# Mutating a minibinder against a DsrH-like protein from Shewanella

Target sequence: MILHHIQSSSAQSAGLRLALRYAGKQDALIISGNATGSLLHASWQAKLAGKTVYFLDEDVHARGLTAMITARYPDAKLVDYHDWVKLSLTFDKVITW

Starting binder, 68 residues: SRKFDFTAEELVKVFKKHFQNVESPELIEFMKRFFAKKSEKELFYYFLKIFSTGATPEEIEKIFKSLQ

Predicted starting complex, target first:
Amino acid sequence: MILHHIQSSSAQSAGLRLALRYAGKQDALIISGNATGSLLHASWQAKLAGKTVYFLDEDVHARGLTAMITARYPDAKLVDYHDWVKLSLTFDKVITW
Amino acid sequence: SRKFDFTAEELVKVFKKHFQNVESPELIEFMKRFFAKKSEKELFYYFLKIFSTGATPEEIEKIFKSLQ
Repeated sequence: MILHHIQSSSAQSAGLRLALRYAGKQDALIISGNATGSLLHASWQAKLAGKTVYFLDEDVHARGLTAMITARYPDAKLVDYHDWVKLSLTFDKVITW
Repeated sequence: SRKFDFTAEELVKVFKKHFQNVESPELIEFMKRFFAKKSEKELFYYFLKIFSTGATPEEIEKIFKSLQ
């Protein structure tokens, strides 16, 4: 089980696309930083459908994206850093894109 | 107000999962002592910086050595 971490807007379309290409069914994504902002493009809703997705709550909130993320990605979970540490311990590997 | 319940060993394990080339015994032992001495708030700030920046293992090693 791999936790895929996506964080950069300059690499976010490449990083997110690569993570989705290589993610297995048991893998999860955690989205932080400026990568949270790229999800304003509605095309990602379909691409993330059925995936286990976490958003770093602090970064979503700081960008004013909480309402949009909650409405558009109802199955995703907003997580804090304590949750991120727990996820990192749970998954076998972490890959940062 | 969330209770911080991770050991220094668990935090080193998380760090190694994010930075898979961190294999120096000296760095690992420094991290154990460094994390053991830090408050919960400080640990969250250091994890925030480490996880969110995507720094290389070499850059992280320099950061931790500079804090000694």

The site on the DsrH-like protein centres on a helix that presents Tyr81, His82, Trp84, Val85, Ser88 and Leu89, a largely aromatic and aliphatic surface. The target's Asp80 and Asp83 put negative charge at one end, while the stretch through Phe91 to Val94 offers backbone groups at the other.

The starting binder covers the acidic end and His82 with its N-terminal loop. Its helix 1 lies over target Ser88, Leu89 and Val94, and its helix 3 meets target Tyr81 and Trp84.

All structures and binding outcomes here are computed, not measured. Each mutant is made from, and compared with, the best design so far, called the reference. Mutations always refer to the binder.

## Mutant 1: D5G, L48R and F51M

Against the target, this mutant is predicted to perform on par with the reference. In helix 3, Arg48 keeps leucine's packing against target Tyr81, hydrogen-bonds to it and forms a salt bridge with Asp59. Met51 retains the contact with target Trp84, reaches Val94 and makes backbone hydrogen bonds with His5 and Thr96.

The binder shifts, gaining other helix 3 contacts but loosening its N-terminal loop: Gly5 lacks aspartate's hydrogen bond to target His82, and Arg2 lets go of target His82 and Asp83. The gains and losses plausibly cancel, and the starting design remains the reference.

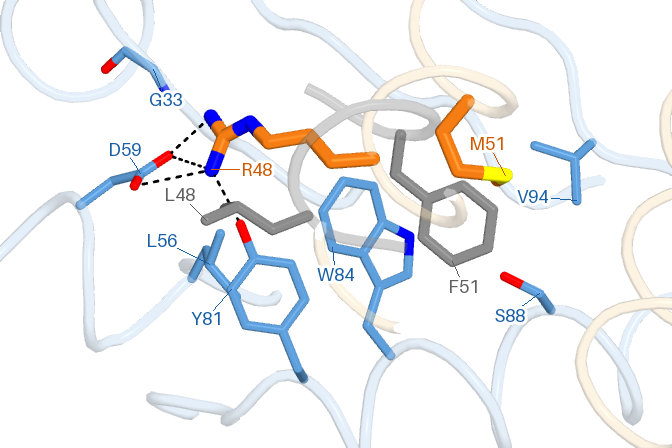
F51M and L48R near target Asp59, Tyr81, Trp84 and Val94, with old side chains gray, new ones orange and target residues blue. Dashes in these pictures mark polar contacts in a single prediction; only those that persist from model to model count as bonds in the text.

## Mutant 2: F51M and P57S

When you put F51M and P57S into the binder, predicted affinity rises. Met51 rests against target Trp84, as phenylalanine does, and adds a backbone hydrogen bond with Gln7. Position 57, in helix 4, has no lasting target contact as proline or serine. Flexible methionine may settle more easily beside the tryptophan, though an indirect effect of Ser57 is also possible. Both mutations are carried forward.

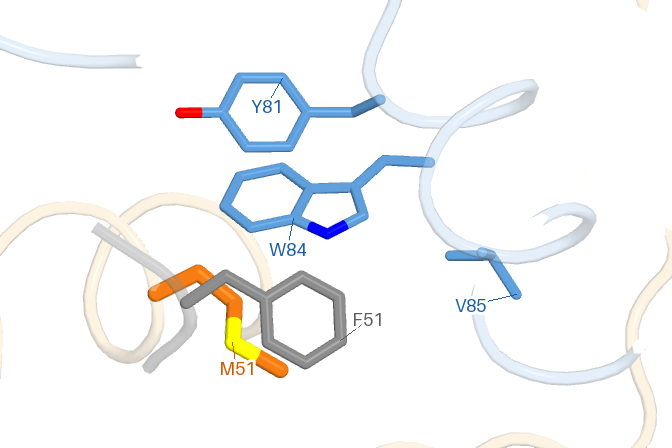
F51M beside target Tyr81, Trp84 and Val85.

## Mutant 3: D5T

The binder bearing D5T falls far below the reference in the predictions. Asp5 only grazes target His82 in the reference, yet the threonine version cannot be placed reliably on the target. The contacts do not explain so large a loss, although a β-branched residue might distort this loop. Asp5 stays.

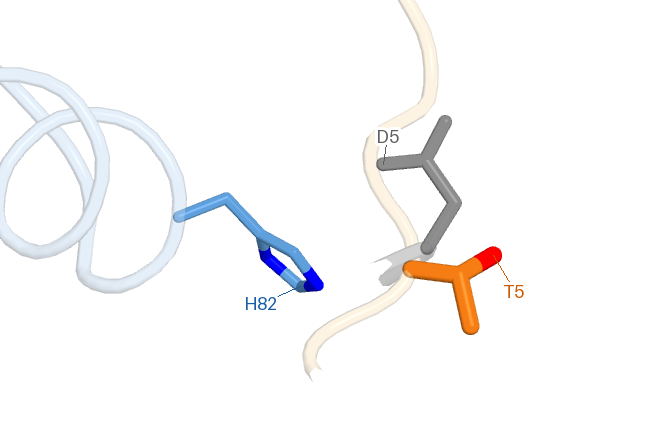
D5T beside target His82.

## Mutant 4: V14L and L48M

This pair is flagged for a large predicted loss of affinity. In the reference, Val14 of helix 1 sits against target Ser88 and Leu89, and Leu48 against target Tyr81. The mutant has no dependable modelled position. Both mutations preserve hydrophobic character, so shape may be the problem, perhaps crowding by the larger Leu14. Neither is tested alone, and neither is kept.

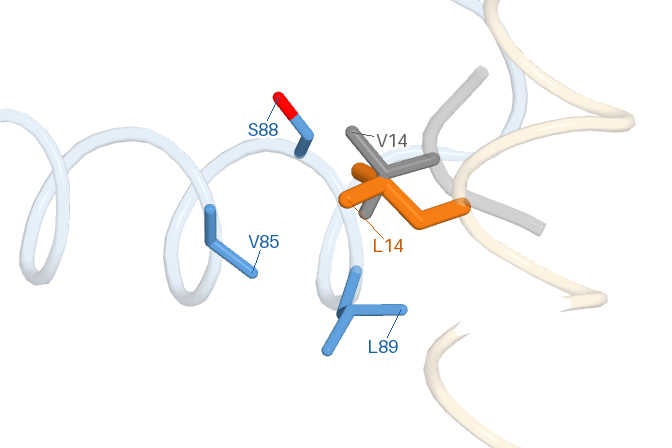
V14L among target Val85, Ser88 and Leu89.

## Mutant 5: E10L, L11T and L48W

This variant is computed to perform far worse than the reference. The original Glu10, Leu11 and Leu48 touch target Leu89, Val85 and Tyr81 respectively, but where their replacements sit is uncertain. A small polar threonine at position 11 could weaken both helix 1 and its hydrophobic contact, although the three effects cannot be separated here. The set is dropped.

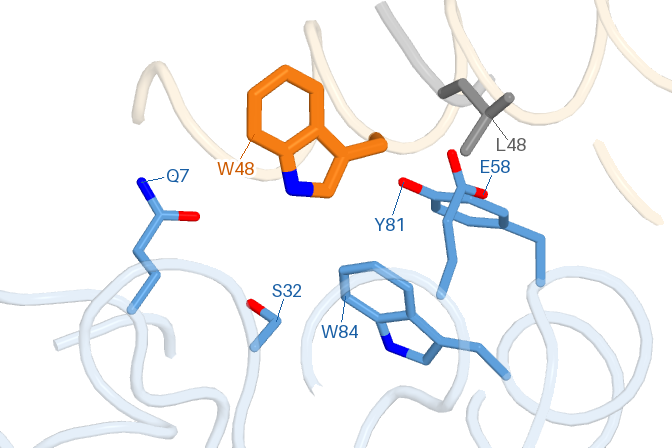
L48W near target Glu58, Tyr81 and Trp84.

## Mutant 6: G54Y

With G54Y in the binder, expected affinity falls. Gly54 lies in a loop that just brushes target Gln7, and the tyrosine version gives no trustworthy complex. Glycine allows backbone angles that other residues resist, so tyrosine may strain the loop or simply lack room. Gly54 stays.

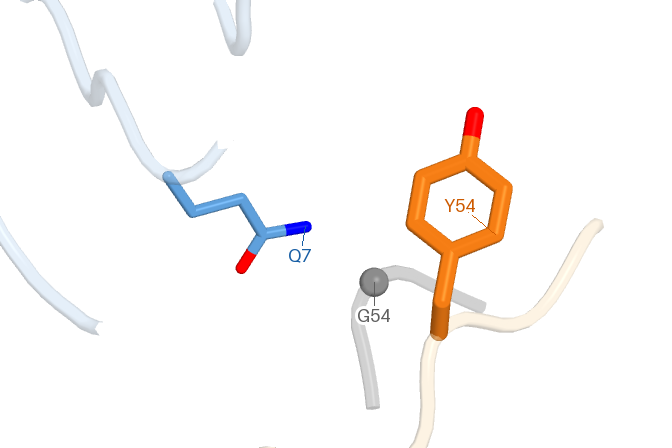
G54Y beside target Gln7.

## Mutant 7: R2V and D5S

The binder bearing R2V and D5S is predicted to underperform the reference by a wide margin. Arg2 normally forms salt bridges with target Asp80 and Asp83, and both packs against and hydrogen-bonds to His82, which binder Asp5 scarcely reaches. The mutant's placement is unresolved. Short, uncharged valine cannot pair with an acidic patch, which is a likely cost, but D5T shows that position 5 can matter too. Both mutations are discarded.

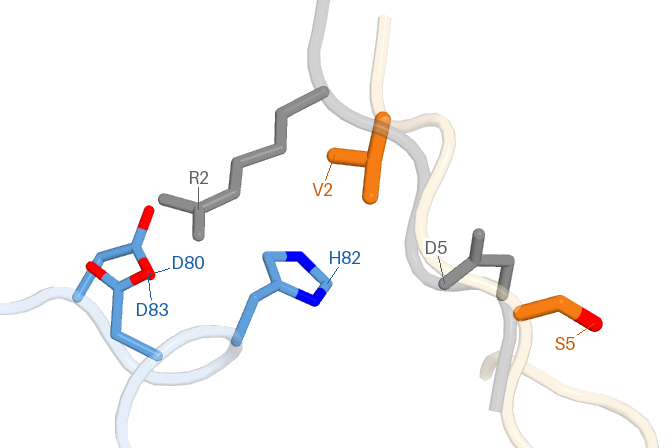
R2V and D5S near target Asp80, His82 and Asp83.

## Mutant 8: K17N and F44L

The prediction for this pair points to a loss of affinity. Lys17, in helix 1, hydrogen-bonds to the target backbone at Ser88, Leu89 and Phe91 and leans on Val94. Lysine suits such a spot, because the end of a helix exposes carbonyl oxygens that welcome a positive charge.

Asn17 keeps the bonds to Ser88 and Phe91, loses Leu89, and trades the Val94 packing for a backbone-to-backbone hydrogen bond. In helix 3, Leu44 loses the contact that phenylalanine makes with target Tyr81. Either change could account for the decline, and the reference stands.

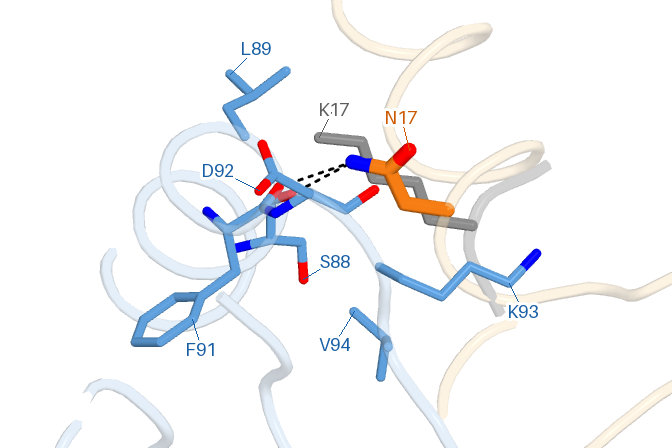
K17N near target Ser88, Leu89, Phe91 and Val94.

## Mutant 9: F6H and H18V

Against the target, this mutant is modelled as far worse than the reference. Phe6, in the N-terminal loop, nestles among target His82, Val85, Lys86 and Leu89. His18, in helix 1, contacts target Trp84 and Val94 and hydrogen-bonds to Ser88. No convincing arrangement emerges once they are replaced. Histidine is probably too polar to stand in for Phe6, and valine's side chain cannot hydrogen-bond, so both may contribute. Neither is retained.

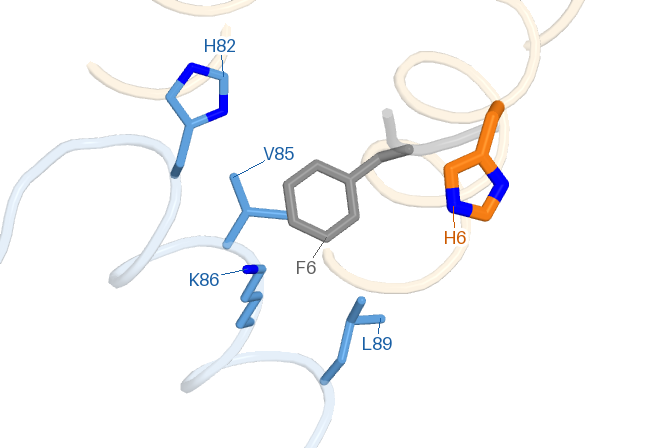
F6H among target His82, Val85, Lys86 and Leu89.

## Mutant 10: F4L, E10W and K17V

When these mutations go in together, predicted affinity falls sharply. Beforehand, Phe4 skims target His82, Glu10 rests on target Leu89, and Lys17 bonds to the target backbone. Afterwards, the complex is too uncertain to read. Valine cannot supply lysine's side-chain hydrogen bonds, which makes K17V a reasonable suspect without clearing the others. The reference is unchanged.

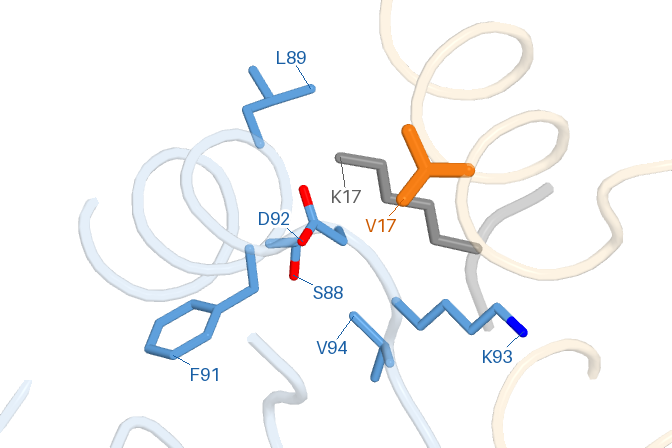
K17V near target Ser88, Leu89, Phe91 and Val94.

## Mutant 11: K17G

The binder bearing K17G is expected to bind far more weakly than the reference. Glycine removes the amino group that reaches the backbone of target Ser88, Leu89 and Phe91, along with the carbon chain that can lie against Val94. No reliable binding geometry remains. This single mutation shows that position 17 matters in its own right, probably through those contacts and perhaps also because glycine destabilizes helices. Lys17 stays.

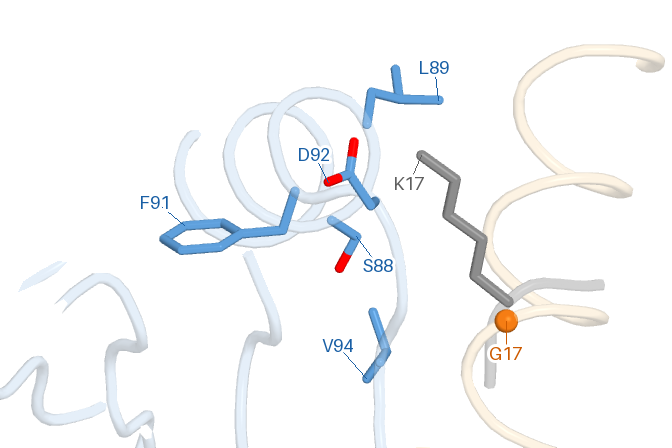
K17G opposite target Ser88, Leu89, Phe91 and Val94.

## Mutant 12: K17Q and F47Q

The computed verdict on this pair is a large loss of affinity. Glutamine can donate hydrogen bonds, but it lacks the charge and reach of Lys17. At position 47 in helix 3, it replaces a ring lying against target Trp84 and Val85 with a polar amide. Either mismatch could matter, but the mutant's position is too doubtful to show new contacts. Both mutations are dropped.

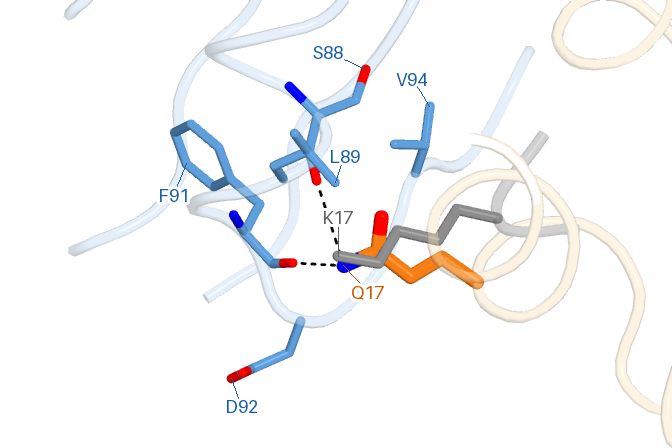
K17Q beside target Ser88, Leu89, Phe91 and Val94.

## Mutant 13: L48W

Against the target, the L48W variant is predicted to perform far better than the reference. Like leucine, Trp48 packs against target Tyr81, and it adds a hydrogen bond to Glu58. Tryptophan seems well matched here, with a broad ring for the tyrosine and an NH for the carboxylate. Binder Phe4 also settles onto target His82.

L48W is carried forward. Its presence in mutant 5 suggests that E10L, L11T or both caused that loss: a combination can hide a useful mutation.

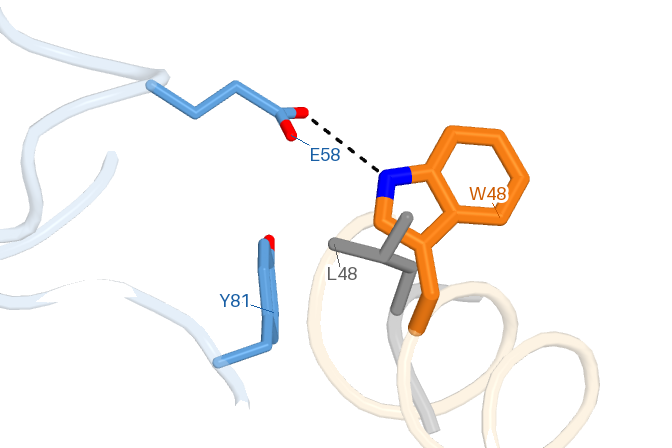
L48W beside target Glu58 and Tyr81.

## Mutant 14: T7S and W48R

When you introduce T7S and W48R, modelled affinity drops steeply. Loop position 7 makes no steady contact either way. Arg48 gives up the bond to target Glu58 for a salt bridge with Asp59, while packing against and hydrogen-bonding to Tyr81.

The binder shifts, as it does with Arg48 in mutant 1. Its Lys17 and His18 pick up contacts, but Arg2, Phe4 and Phe6 lose theirs with target Asp83, His82 and Lys86 respectively. The new salt bridge apparently cannot repay the loss of the indole and the loosened loop. The reference stands.

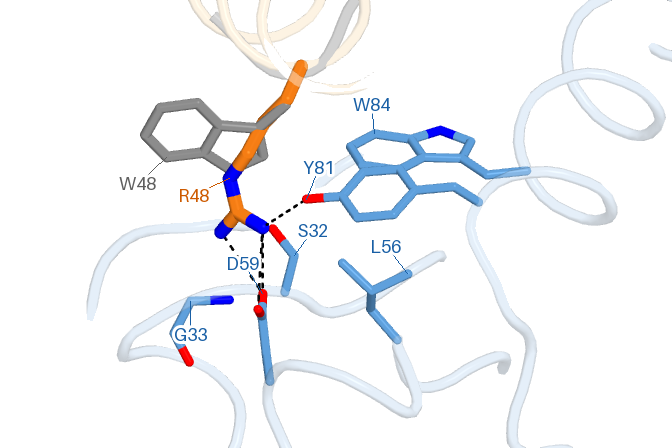
W48R near target Asp59, Tyr81 and Trp84, with the old binder laid onto the new pose.

## Mutant 15: T56S

The binder bearing T56S is predicted to perform like the reference. Neither threonine nor serine at this loop position holds onto the target, which probably explains the tolerance. Binder Phe6 loses its contact with target Leu89 at no evident cost. With no clear gain, Thr56 stays.

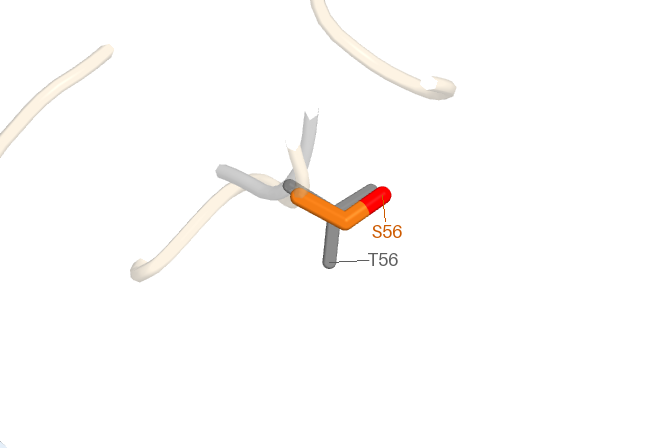
T56S, with no target residue close enough to draw.

## Mutant 16: D5E, F47I and W48L

This set is flagged for a large predicted drop in affinity. Glu5 reaches target His82 and forms a salt bridge with Lys86, whereas Asp5 now has no steady contact. However, Phe47 spans target Tyr81, Trp84 and Val85, while Ile47 merely brushes Val85. Leu48 keeps target Tyr81 but loses Glu58, and binder Phe4 comes away from target His82 and Val85. Undoing L48W probably explains much of the loss, and F47I may add to it. None is kept.

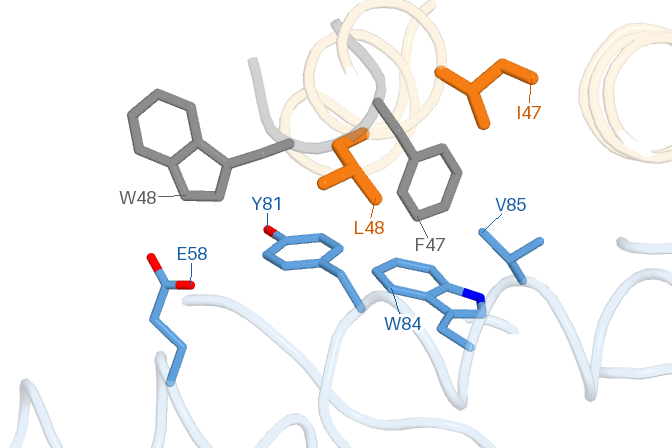
F47I and W48L near target Glu58, Tyr81, Trp84 and Val85.

## Mutant 17: K13V, F44Y and I63F

This variant is computed to perform better than the reference. Val13 in helix 1 touches target Leu89, and Tyr44 in helix 3 touches target Tyr81, just as their predecessors do. Position 63 in helix 4 stays clear of the target. The contacts therefore do not explain the gain. Valine may be a better hydrophobic partner for Leu89, or Phe63 may firm up the binder's fold, but no single mutation can be credited. All three are carried forward.

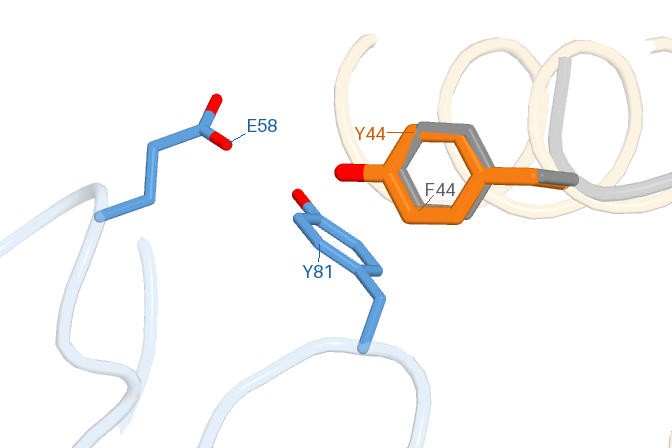
F44Y near target Glu58 and Tyr81.

## Mutant 18: F4T, F6H and G54Q

With these loop mutations in place, predicted affinity falls a long way. In the reference, Phe4 and Phe6 both cover target His82 and Val85, with Phe6 extending to Lys86 and Leu89, while Gly54 grazes target Gln7. The mutant cannot be positioned with confidence. Losing the phenyl rings plausibly strips away hydrophobic packing, though G54Y warns that replacing the glycine may also hurt. The set is discarded.

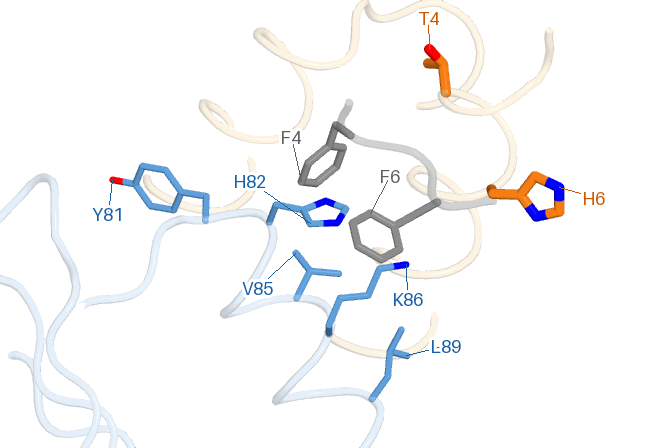
F6H and F4T near target His82, Val85, Lys86 and Leu89.

## The final design

The best design overall is mutant 17, which carries K13V, F44Y, L48W, F51M, P57S and I63F. It is predicted to bind far better than the starting design, and its interface is modelled with confidence.

Final sequence: SRKFDFTAEELVVVFKKHFQNVESPELIEFMKRFFAKKSEKELYYYFWKIMSTGATSEEIEKFFKSLQ

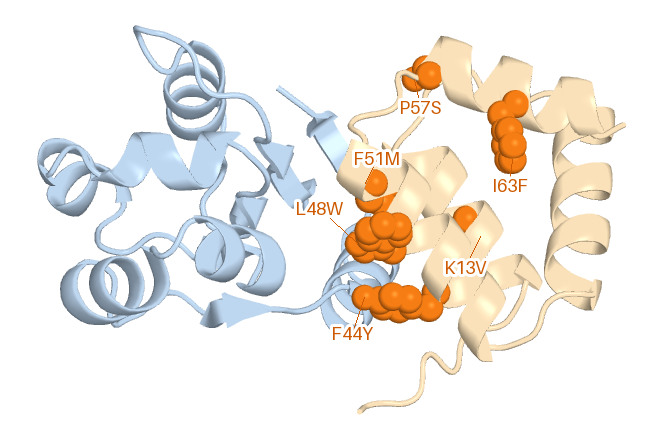
The whole final complex, with the target pale blue, the binder pale orange and side chains that differ from the start as orange spheres.

## What this target wants from a binder

The predictions favor hydrophobic cover along the target helix, with matched polar groups at its edges. The clearest preferences are tryptophan at binder position 48, pairing with target Tyr81 and Glu58, and lysine at 17, meeting the exposed backbone where the target helix ends.

Support for the other positions comes from combined mutations and is less direct. The favored binder has arginine at 2 for target Asp80 and Asp83, and phenylalanines at 4, 6 and 47 around target Val85. It places compact valines at 13 and 14 by target Leu89, leucine at 11 on Val85, an aromatic ring at 44 on Tyr81, methionine at 51 on Trp84, and histidine at 18 to combine packing with a hydrogen bond to Ser88.

The predictions argue against shortening Lys17, swapping the phenylalanines at 4, 6 and 47 for smaller or polar residues, and trading Trp48 for a salt bridge. They also disfavor threonine at 5 and tyrosine at 54, so even loop residues that hardly meet the target need care.